The target was CRISPR-associated protein Cas2 from Acetobacteraceae.

Target sequence: MSVIMITYDLHKPGDSGYNAIYEYIKGYEHRHPVESVWFIDTLKSPKEIRDEMESILPYPENDRLIVIRQKKSGWATFRTPILAKWFNDDSRTWDK

Starting antibody Fv, numbered sequentially along each chain: VH: QVQLVQSGAEVKKPGSSVKVSCKASGYTFSNRDIHWVRQAPGQGLEWMGEIDIYEGRTDYNQRFKGRVTITADESTSTAYMELSSLRSEDTAVYYCARHIGGIGVWLAIWGQGTLVTVSS VL: DIVMTQTPLSLSVTPGQPASISCRSSQSLGGRKKYLFLHWYLQKPGQSPQLLIYEASKRLSGVPDRFSGSGSGTDFTLKISRVEAEDVGVYYCMQRFFGPHTFGQGTKLEIK

The predicted pose of the binder on its target:
Amino acid sequence: MSVIMITYDLHKPGDSGYNAIYEYIKGYEHRHPVESVWFIDTLKSPKEIRDEMESILPYPENDRLIVIRQKKSGWATFRTPILAKWFNDDSRTWDK
Amino acid sequence: QVQLVQSGAEVKKPGSSVKVSCKASGYTFSNRDIHWVRQAPGQGLEWMGEIDIYEGRTDYNQRFKGRVTITADESTSTAYMELSSLRSEDTAVYYCARHIGGIGVWLAIWGQGTLVTVSS
Amino acid sequence: DIVMTQTPLSLSVTPGQPASISCRSSQSLGGRKKYLFLHWYLQKPGQSPQLLIYEASKRLSGVPDRFSGSGSGTDFTLKISRVEAEDVGVYYCMQRFFGPHTFGQGTKLEIK
């Protein structure tokens, strides 16, 4: 299991066509600490996540997506205590 | 072993409320959303809503919004669904369910169901 | 709401014969074949629903390989290559593309 960071820049913010992206991400154990950034814990690779999300994006020529496997290393948060607690949970294996 | 165990059957009068419980075990309760689905006798399945346990955020089927309230108690690892202003059409089996998060598999684990009968 | 329409609503099959259940959505259920928001459930008599197929074609661990799913866009199919007595129950397709998530009406499978 690894922690995957997902961030996006959506061409038409608020468009109902993006609901599928949110439903996709919500299928994983997840946290949504800021508007355009999600973290998930999954067995899937960044490439698999990127390919699946690209396939459901309503505007794939314009929407931008970054998917990164996050290593357990230096991090700091400000006003996102829920994310900090989730990072420190013993169930996080961080892509051993 | 992951389990969802629901409260027992209830008989209610029209106009009253019911609160069904769903006790979780075998995993960290706050790490998975809990969903509620009902099934009227001889009929299909109907999604009622969900709760993000850790954030306390809910999403309801608009058909039930205003009558349904979904809550959770982390200290007892228990989710609740309360349906108010009961009518005879609300007679159904009510299920709680959760997903398997590692591979993004939705609603794979279900409680045993709770029969709620609304009659005068 | 996305309406899910199953056909047939009832199916009687001789043991060992194939079965096929169609599910059609009122809207496309996702992208260009990489991820599909369509799942199949079986509810055996007196039991809670159980997940069989997720993402239109992926078998949940422990589901026999005689079950297969296919389709994309608005048209999806569940196939059972050889029906066994334990396959009796009601089959539901379900979408989670848009809230509220919706199920098909169900297809009752019986042994002839």

All structures and binding outcomes here were computed, and none was measured.

## VL position 37

The first mutant swapped F to M at position 37 of VL, where the ring had rested against target A20, Y24 and I56. With this swap, affinity was predicted to stay about level, so the starting design remained the incumbent. Methionine kept target A20 and Y24 while VL F97 picked up I56, which probably preserved the hydrophobic cover.

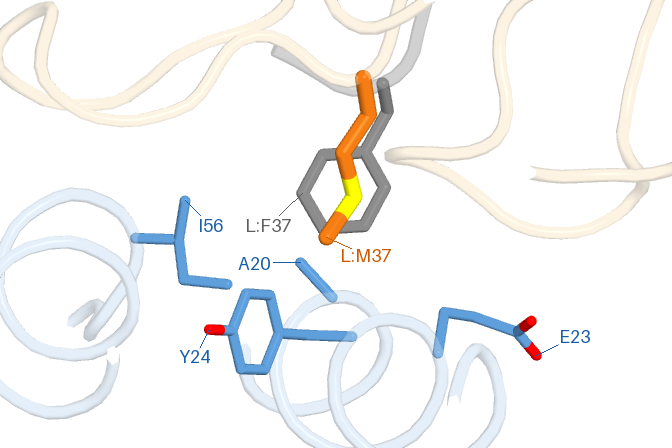
F to M at VL position 37, with the old side chain gray, the new one orange and target A20, E23, Y24 and I56 blue. Only one of the repeated predictions is pictured each time, with dashes for its possible hydrogen bonds; a bond that most other predictions lack is treated as absent in the text.

## VL position 96

R to G at position 96 of VL removed a side chain that hydrogen-bonded to the backbone of target E23. Predicted affinity fell far below the incumbent's. No reliable pose emerged, so the lost bond and added flexibility in CDR-L3 were only possible causes.

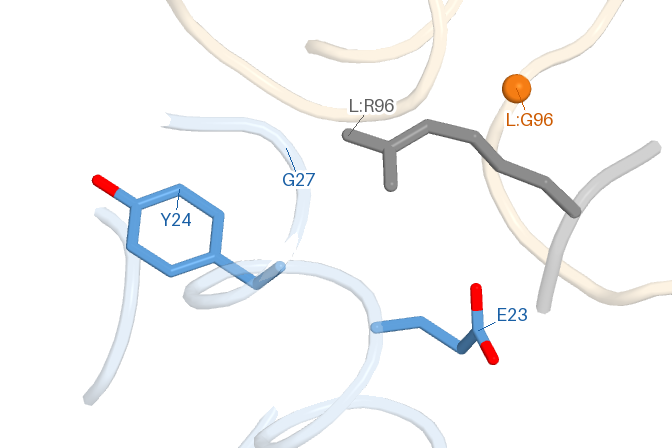
R to G at VL position 96, beside target E23, Y24 and G27.

## VH position 54 and VL position 35

This mutant paired Y to D at position 54 of VH with Y to H at position 35 of VL. The first tyrosine had touched target R31 and I82, the second target Y24, E52 and I56. The mutant was modelled to grip about as tightly as the incumbent and was not kept. VH D54 formed a salt bridge with target R31, while VL H35 made no lasting contact, so gains and losses may have cancelled.

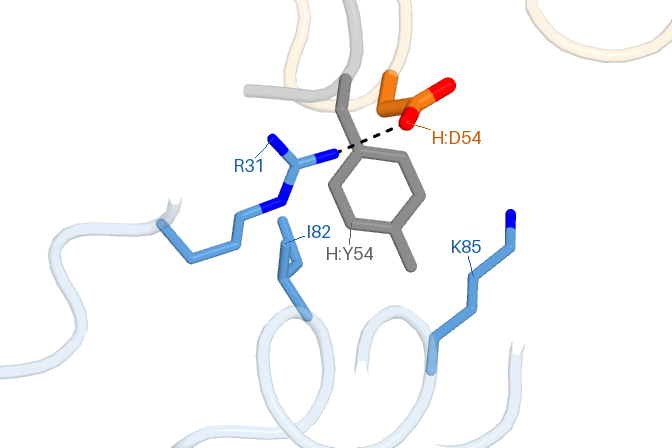
Y to D at VH position 54, beside target R31, I82 and K85.

## VL position 35

Y to H at position 35 of VL was then made alone, replacing the ring that lay against target Y24, E52 and I56. With this swap, affinity was expected to decrease. The pose was uncertain, but the smaller, more polar histidine plausibly covered this patch less well. By inference, VH D54 had compensated in the previous mutant.

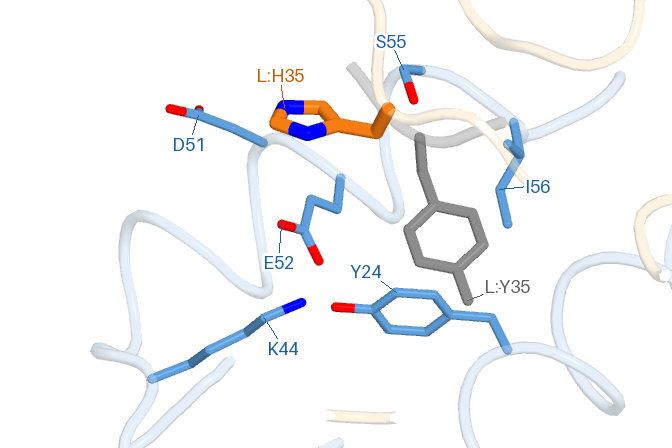
Y to H at VL position 35, near target Y24, E52 and I56.

## VL position 55

E to R at position 55 of VL reversed a charge that paired with target K44 and sat near target E52. Against the incumbent, computed affinity decreased. There was no dependable pose, though repulsion from target K44 may have outweighed any attraction to E52.

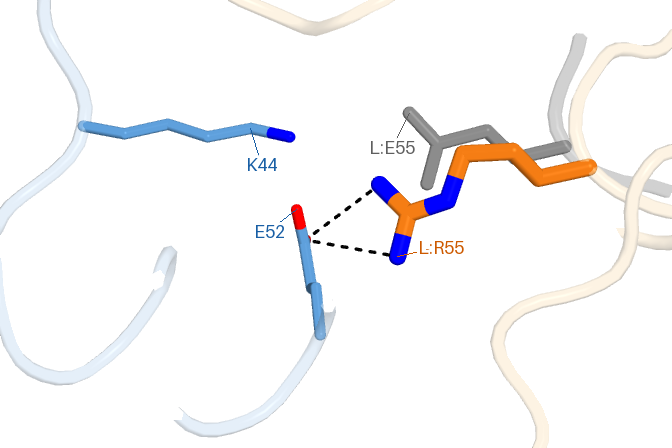
E to R at VL position 55, beside target K44 and E52.

## VH position 33 and VL position 97

D to F at position 33 of VH came with F to M at position 97 of VL. The aspartate had grazed target H30, and the VL phenylalanine had touched target A20. This form was predicted to grip more tightly and became the incumbent. VH F33 packed against target H30, while VL M97 kept target A20 and bonded through its backbone to N19. VH H99 and W106 also gained contacts with target G27. Closer packing probably helped, but neither swap could be credited alone.

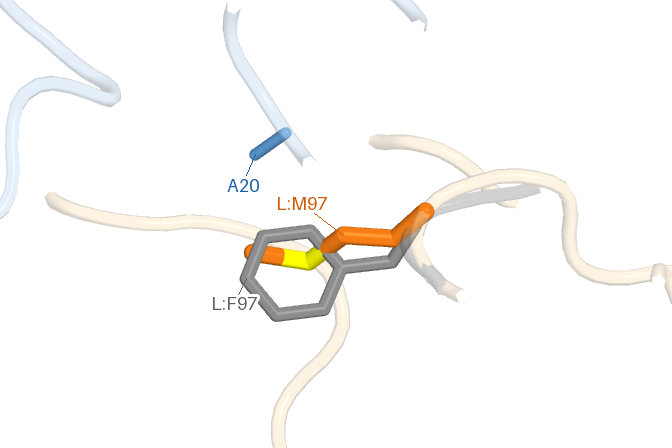
F to M at VL position 97, beside target A20.

## Leucine at VL position 96

R to L at position 96 of VL replaced the hydrogen-bond donor to the target E23 backbone. With leucine there, affinity was predicted to drop. It only brushed E23, and its inability to donate that bond was the likely cause.

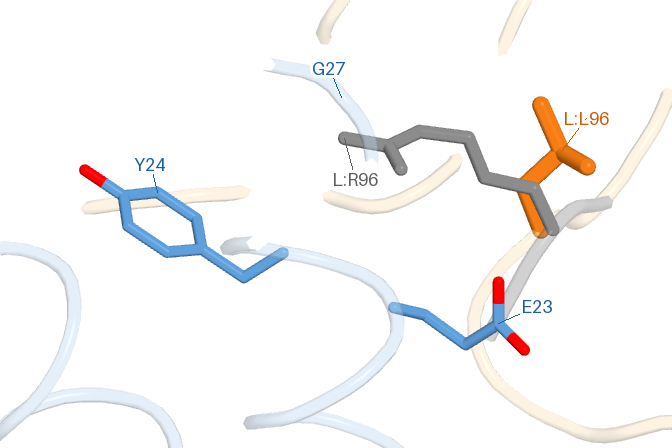
R to L at VL position 96, beside target E23, Y24 and G27.

## VH positions 27 and 99

Two VH swaps came together, Y to F at position 27 and H to R at position 99. The tyrosine had no stable target contact, while the histidine lay on target G27 and bonded to its backbone. Modelled affinity fell below the incumbent's. VH F27 remained unengaged, and VH R99 still touched target G27 but bonded to the K26 backbone. VH I103 and W106 lost their packing on target L43 and G27, respectively. Arginine may have disturbed CDR-H3, though the swaps were not separated.

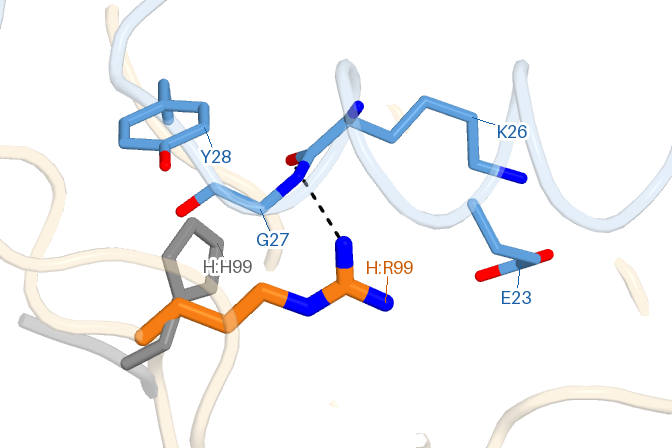
H to R at VH position 99, beside target E23, K26, G27 and Y28.

## Lysine at VL position 96

R to K at position 96 of VL kept the charge of the residue bonded to the target E23 backbone. The lysine form was predicted to hold the target less tightly. It merely skimmed target E23 and Y24, suggesting that charge could not substitute for arginine's reach and bonding geometry.

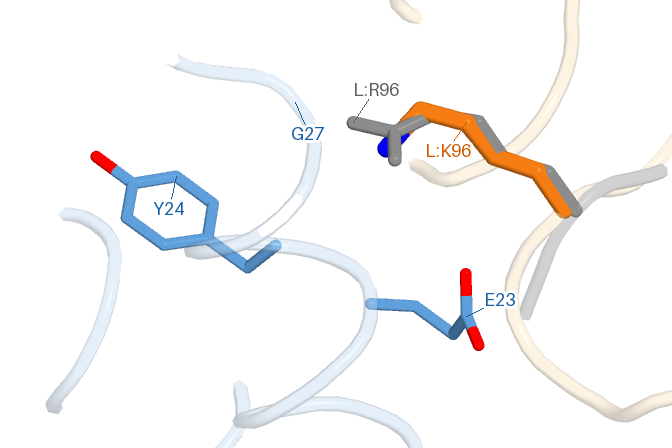
R to K at VL position 96, beside target E23, Y24 and G27.

## VH position 33 and VL position 97 revisited

This mutant combined F to V at position 33 of VH with M to F at position 97 of VL. VH F33 had rested on target H30, and VL M97 had contacted target N19 and A20. With both swaps, affinity was expected to stay roughly put, and the incumbent stood. Valine scarcely reached target H30, while VL F97 kept target A20 without the N19 bond. Since this mutant differed from the start only at VH position 33, removing the aspartate there may have mattered more than adding a ring.

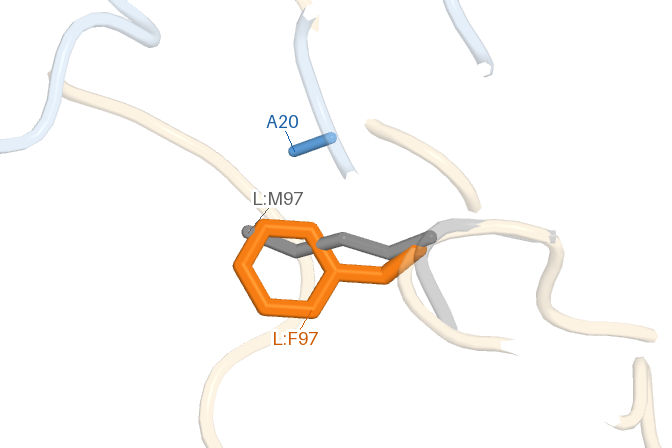
M to F at VL position 97, beside target A20.

## VH position 102

G to K at position 102 of VH added a side chain where the backbone bonded to target T42 and L43. Predicted affinity stayed near the incumbent's, and the swap was not kept. Both bonds survived, and lysine also reached target M1 and the S91 backbone. These extra contacts brought no clear gain, suggesting that the main chain did the work here.

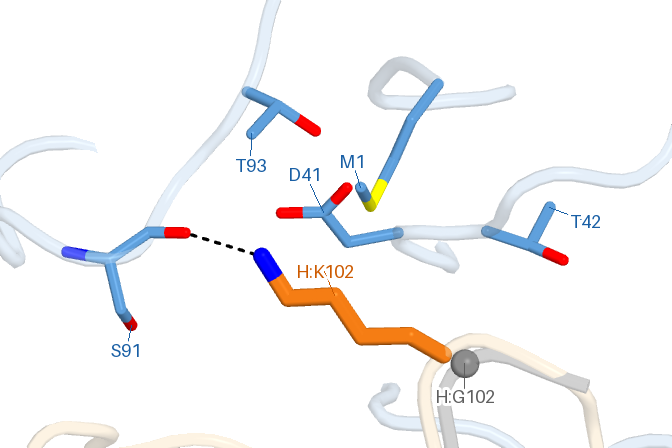
G to K at VH position 102, near target M1, T42 and S91.

## VH position 32

R to Y at position 32 of VH replaced a residue lying against target E29. The tyrosine form was modelled to grip more tightly and became the incumbent. It kept that packing and added a hydrogen bond to E29. Nearby, VH T28 gained a bond to target D89, and VH N31 to target E29 and R31, so tyrosine probably helped seat CDR-H1 as a whole.

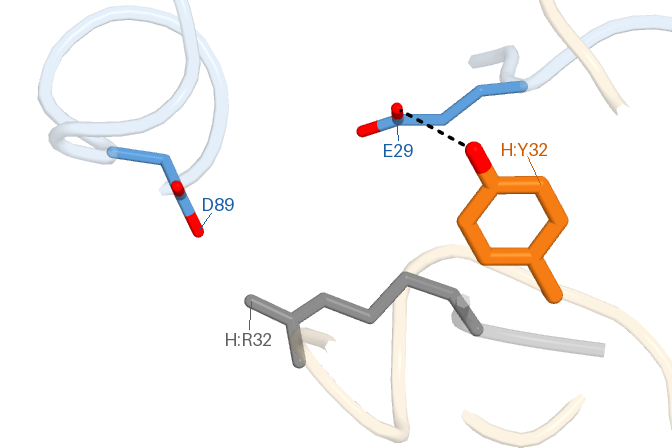
R to Y at VH position 32, beside target E29 and D89.

## VH position 50

E to Q at position 50 of VH neutralised the salt-bridge partner of target K26. With this swap, affinity was predicted to decrease. Glutamine found no steady partner, and new polar contacts from VH N31 and D52 did not make up the difference. As the two side chains are similar in size, the charge was probably what counted.

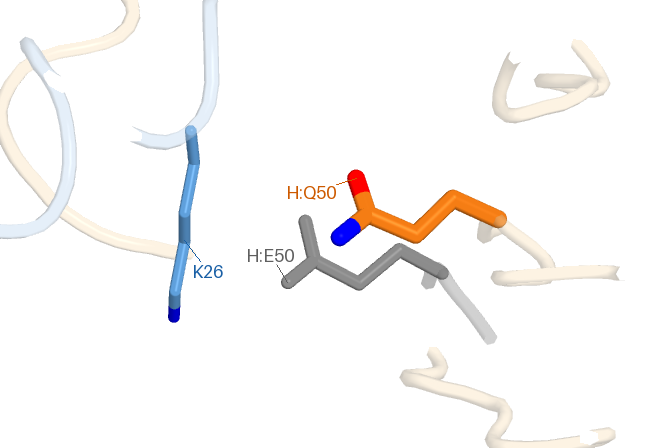
E to Q at VH position 50, beside target K26.

## Aspartate at VH position 54

Y to D at position 54 of VH was now made alone, removing the ring from target R31 and I82. Relative to the incumbent, computed affinity dropped sharply. Aspartate still touched both and formed salt bridges with target R31 and K85, but contacts elsewhere were lost, including the bond from VH T28 to target D89. Stripping water from a charge beside target I82 may have cost more than the bridges returned. The same swap had seemed helpful alongside VL H35 in the starting design, so its effect probably depended on the background.

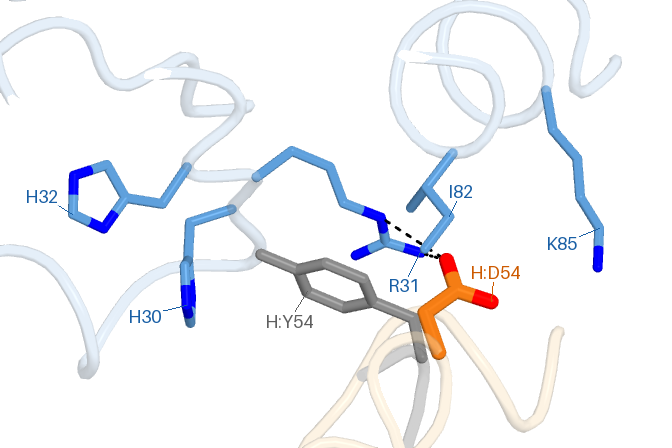
Y to D at VH position 54, near target R31, I82 and K85.

## VH position 101

G to P at position 101 of VH altered a residue in light contact with target G27, Y28, E29 and D41. The proline form was expected to grip less tightly. It had no lasting target contact, and VH T28, H99 and I103 each lost an interaction. Proline's rigid backbone may have prevented a CDR-H3 shape that glycine allowed.

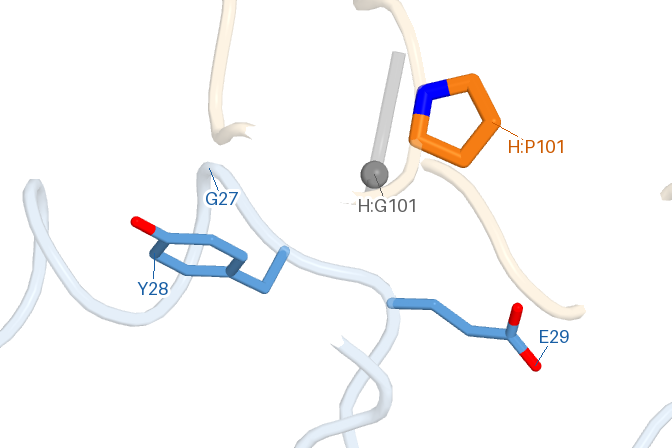
G to P at VH position 101, beside target G27, Y28 and E29.

## VH position 99

H to I at position 99 of VH replaced a side chain that lay on target G27 and bonded to the K26 and G27 backbones. With this swap, affinity was predicted to increase, and the mutant became the incumbent. Isoleucine gave up those bonds but packed against target G27 and Y28, while VH W106 gained target K26. A snug nonpolar fit was apparently worth more here than the hydrogen bonds.

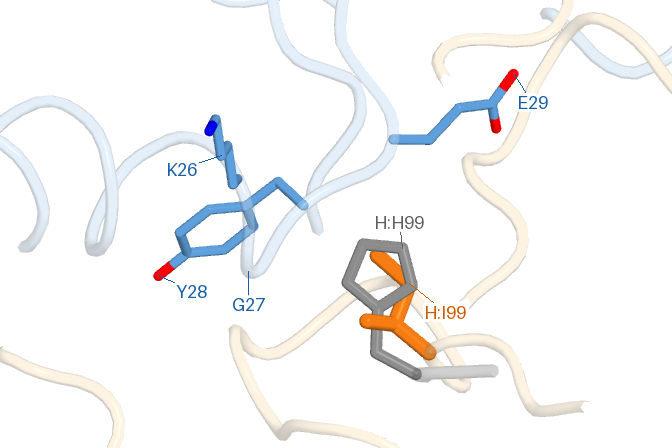
H to I at VH position 99, beside target K26, G27, Y28 and E29.

## Methionine at VH position 54

Y to M at position 54 of VH replaced a tyrosine that touched target R31 and I82 and bonded to the I82 backbone. Modelled affinity was roughly maintained, and the incumbent stayed. Methionine lost the bond but lay against target R31, I82 and W86, suggesting that a large, mostly nonpolar side chain was enough.

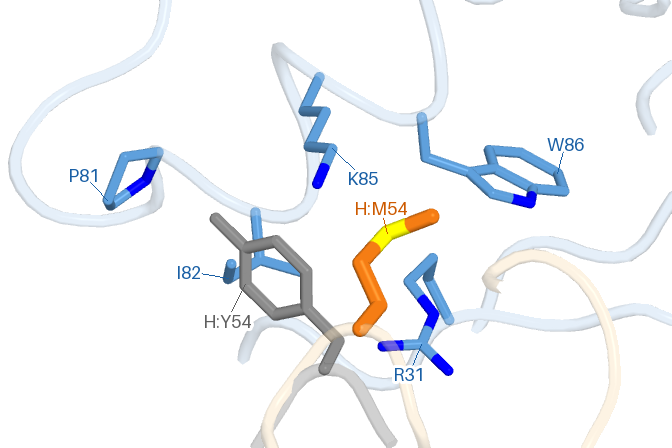
Y to M at VH position 54, near target R31, I82 and W86.

## Methionine at VL position 96

R to M at position 96 of VL put a long, neutral side chain where arginine bonded to the target E23 backbone. This form was predicted to grip far less tightly than the incumbent. Methionine hardly touched E23, so length alone seemed no substitute for the guanidinium group.

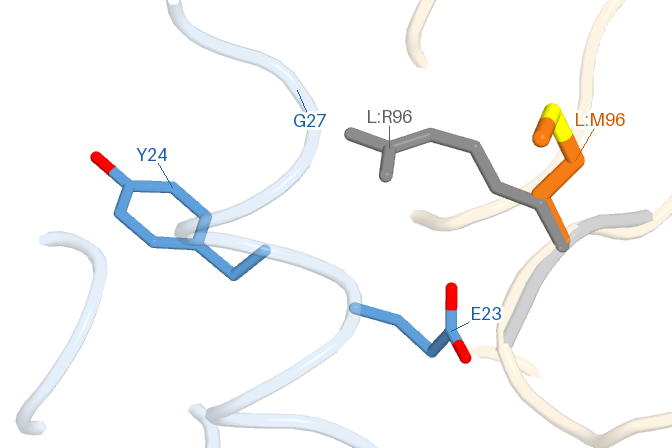
R to M at VL position 96, beside target E23, Y24 and G27.

## The overall best

The best design carried R to Y at position 32, D to F at position 33 and H to I at position 99 in VH, plus F to M at position 97 in VL. It was predicted to bind far better than the start, with a confidently modelled interface.

Final sequence: VH: QVQLVQSGAEVKKPGSSVKVSCKASGYTFSNYFIHWVRQAPGQGLEWMGEIDIYEGRTDYNQRFKGRVTITADESTSTAYMELSSLRSEDTAVYYCARIIGGIGVWLAIWGQGTLVTVSS VL: DIVMTQTPLSLSVTPGQPASISCRSSQSLGGRKKYLFLHWYLQKPGQSPQLLIYEASKRLSGVPDRFSGSGSGTDFTLKISRVEAEDVGVYYCMQRMFGPHTFGQGTKLEIK

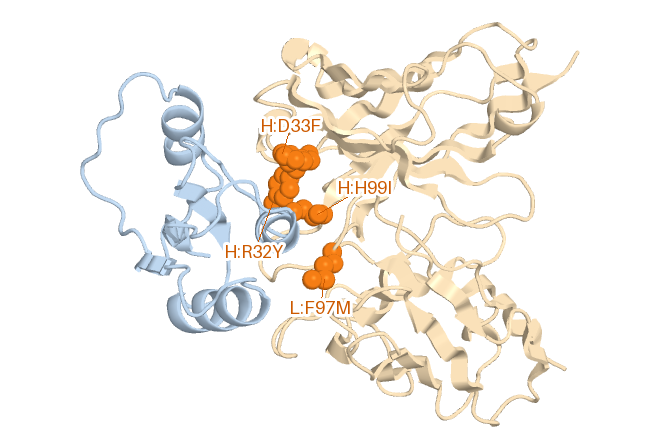
The final complex, with the target pale blue, the binder pale orange and the side chains that differ from the start as orange spheres.

## What Cas2 wanted from a binder

The predictions favoured close packing by uncharged VH residues along target K26 to H30: a hydrogen-bonding tyrosine at position 32, isoleucine at 99 and, less certainly, a nonpolar residue at 33. They also favoured bulky, largely nonpolar residues at VH 54, against target R31 and I82, and at VL 37, against target A20 and Y24. Methionine served about as well as a ring at both, while VL 35 preferred tyrosine to histidine.

Three charged residues appeared worth keeping: VH E50 for target K26, VL E55 for target K44 and especially VL R96 for the target E23 backbone, where even lysine fell short. VH 102 contributed backbone bonds to target T42 and L43 and tolerated lysine. The predictions argued against proline at VH 101, against the pairing of VH F27 with R99 and, in the improved background, against trading VH Y54 for aspartate despite the added salt bridges.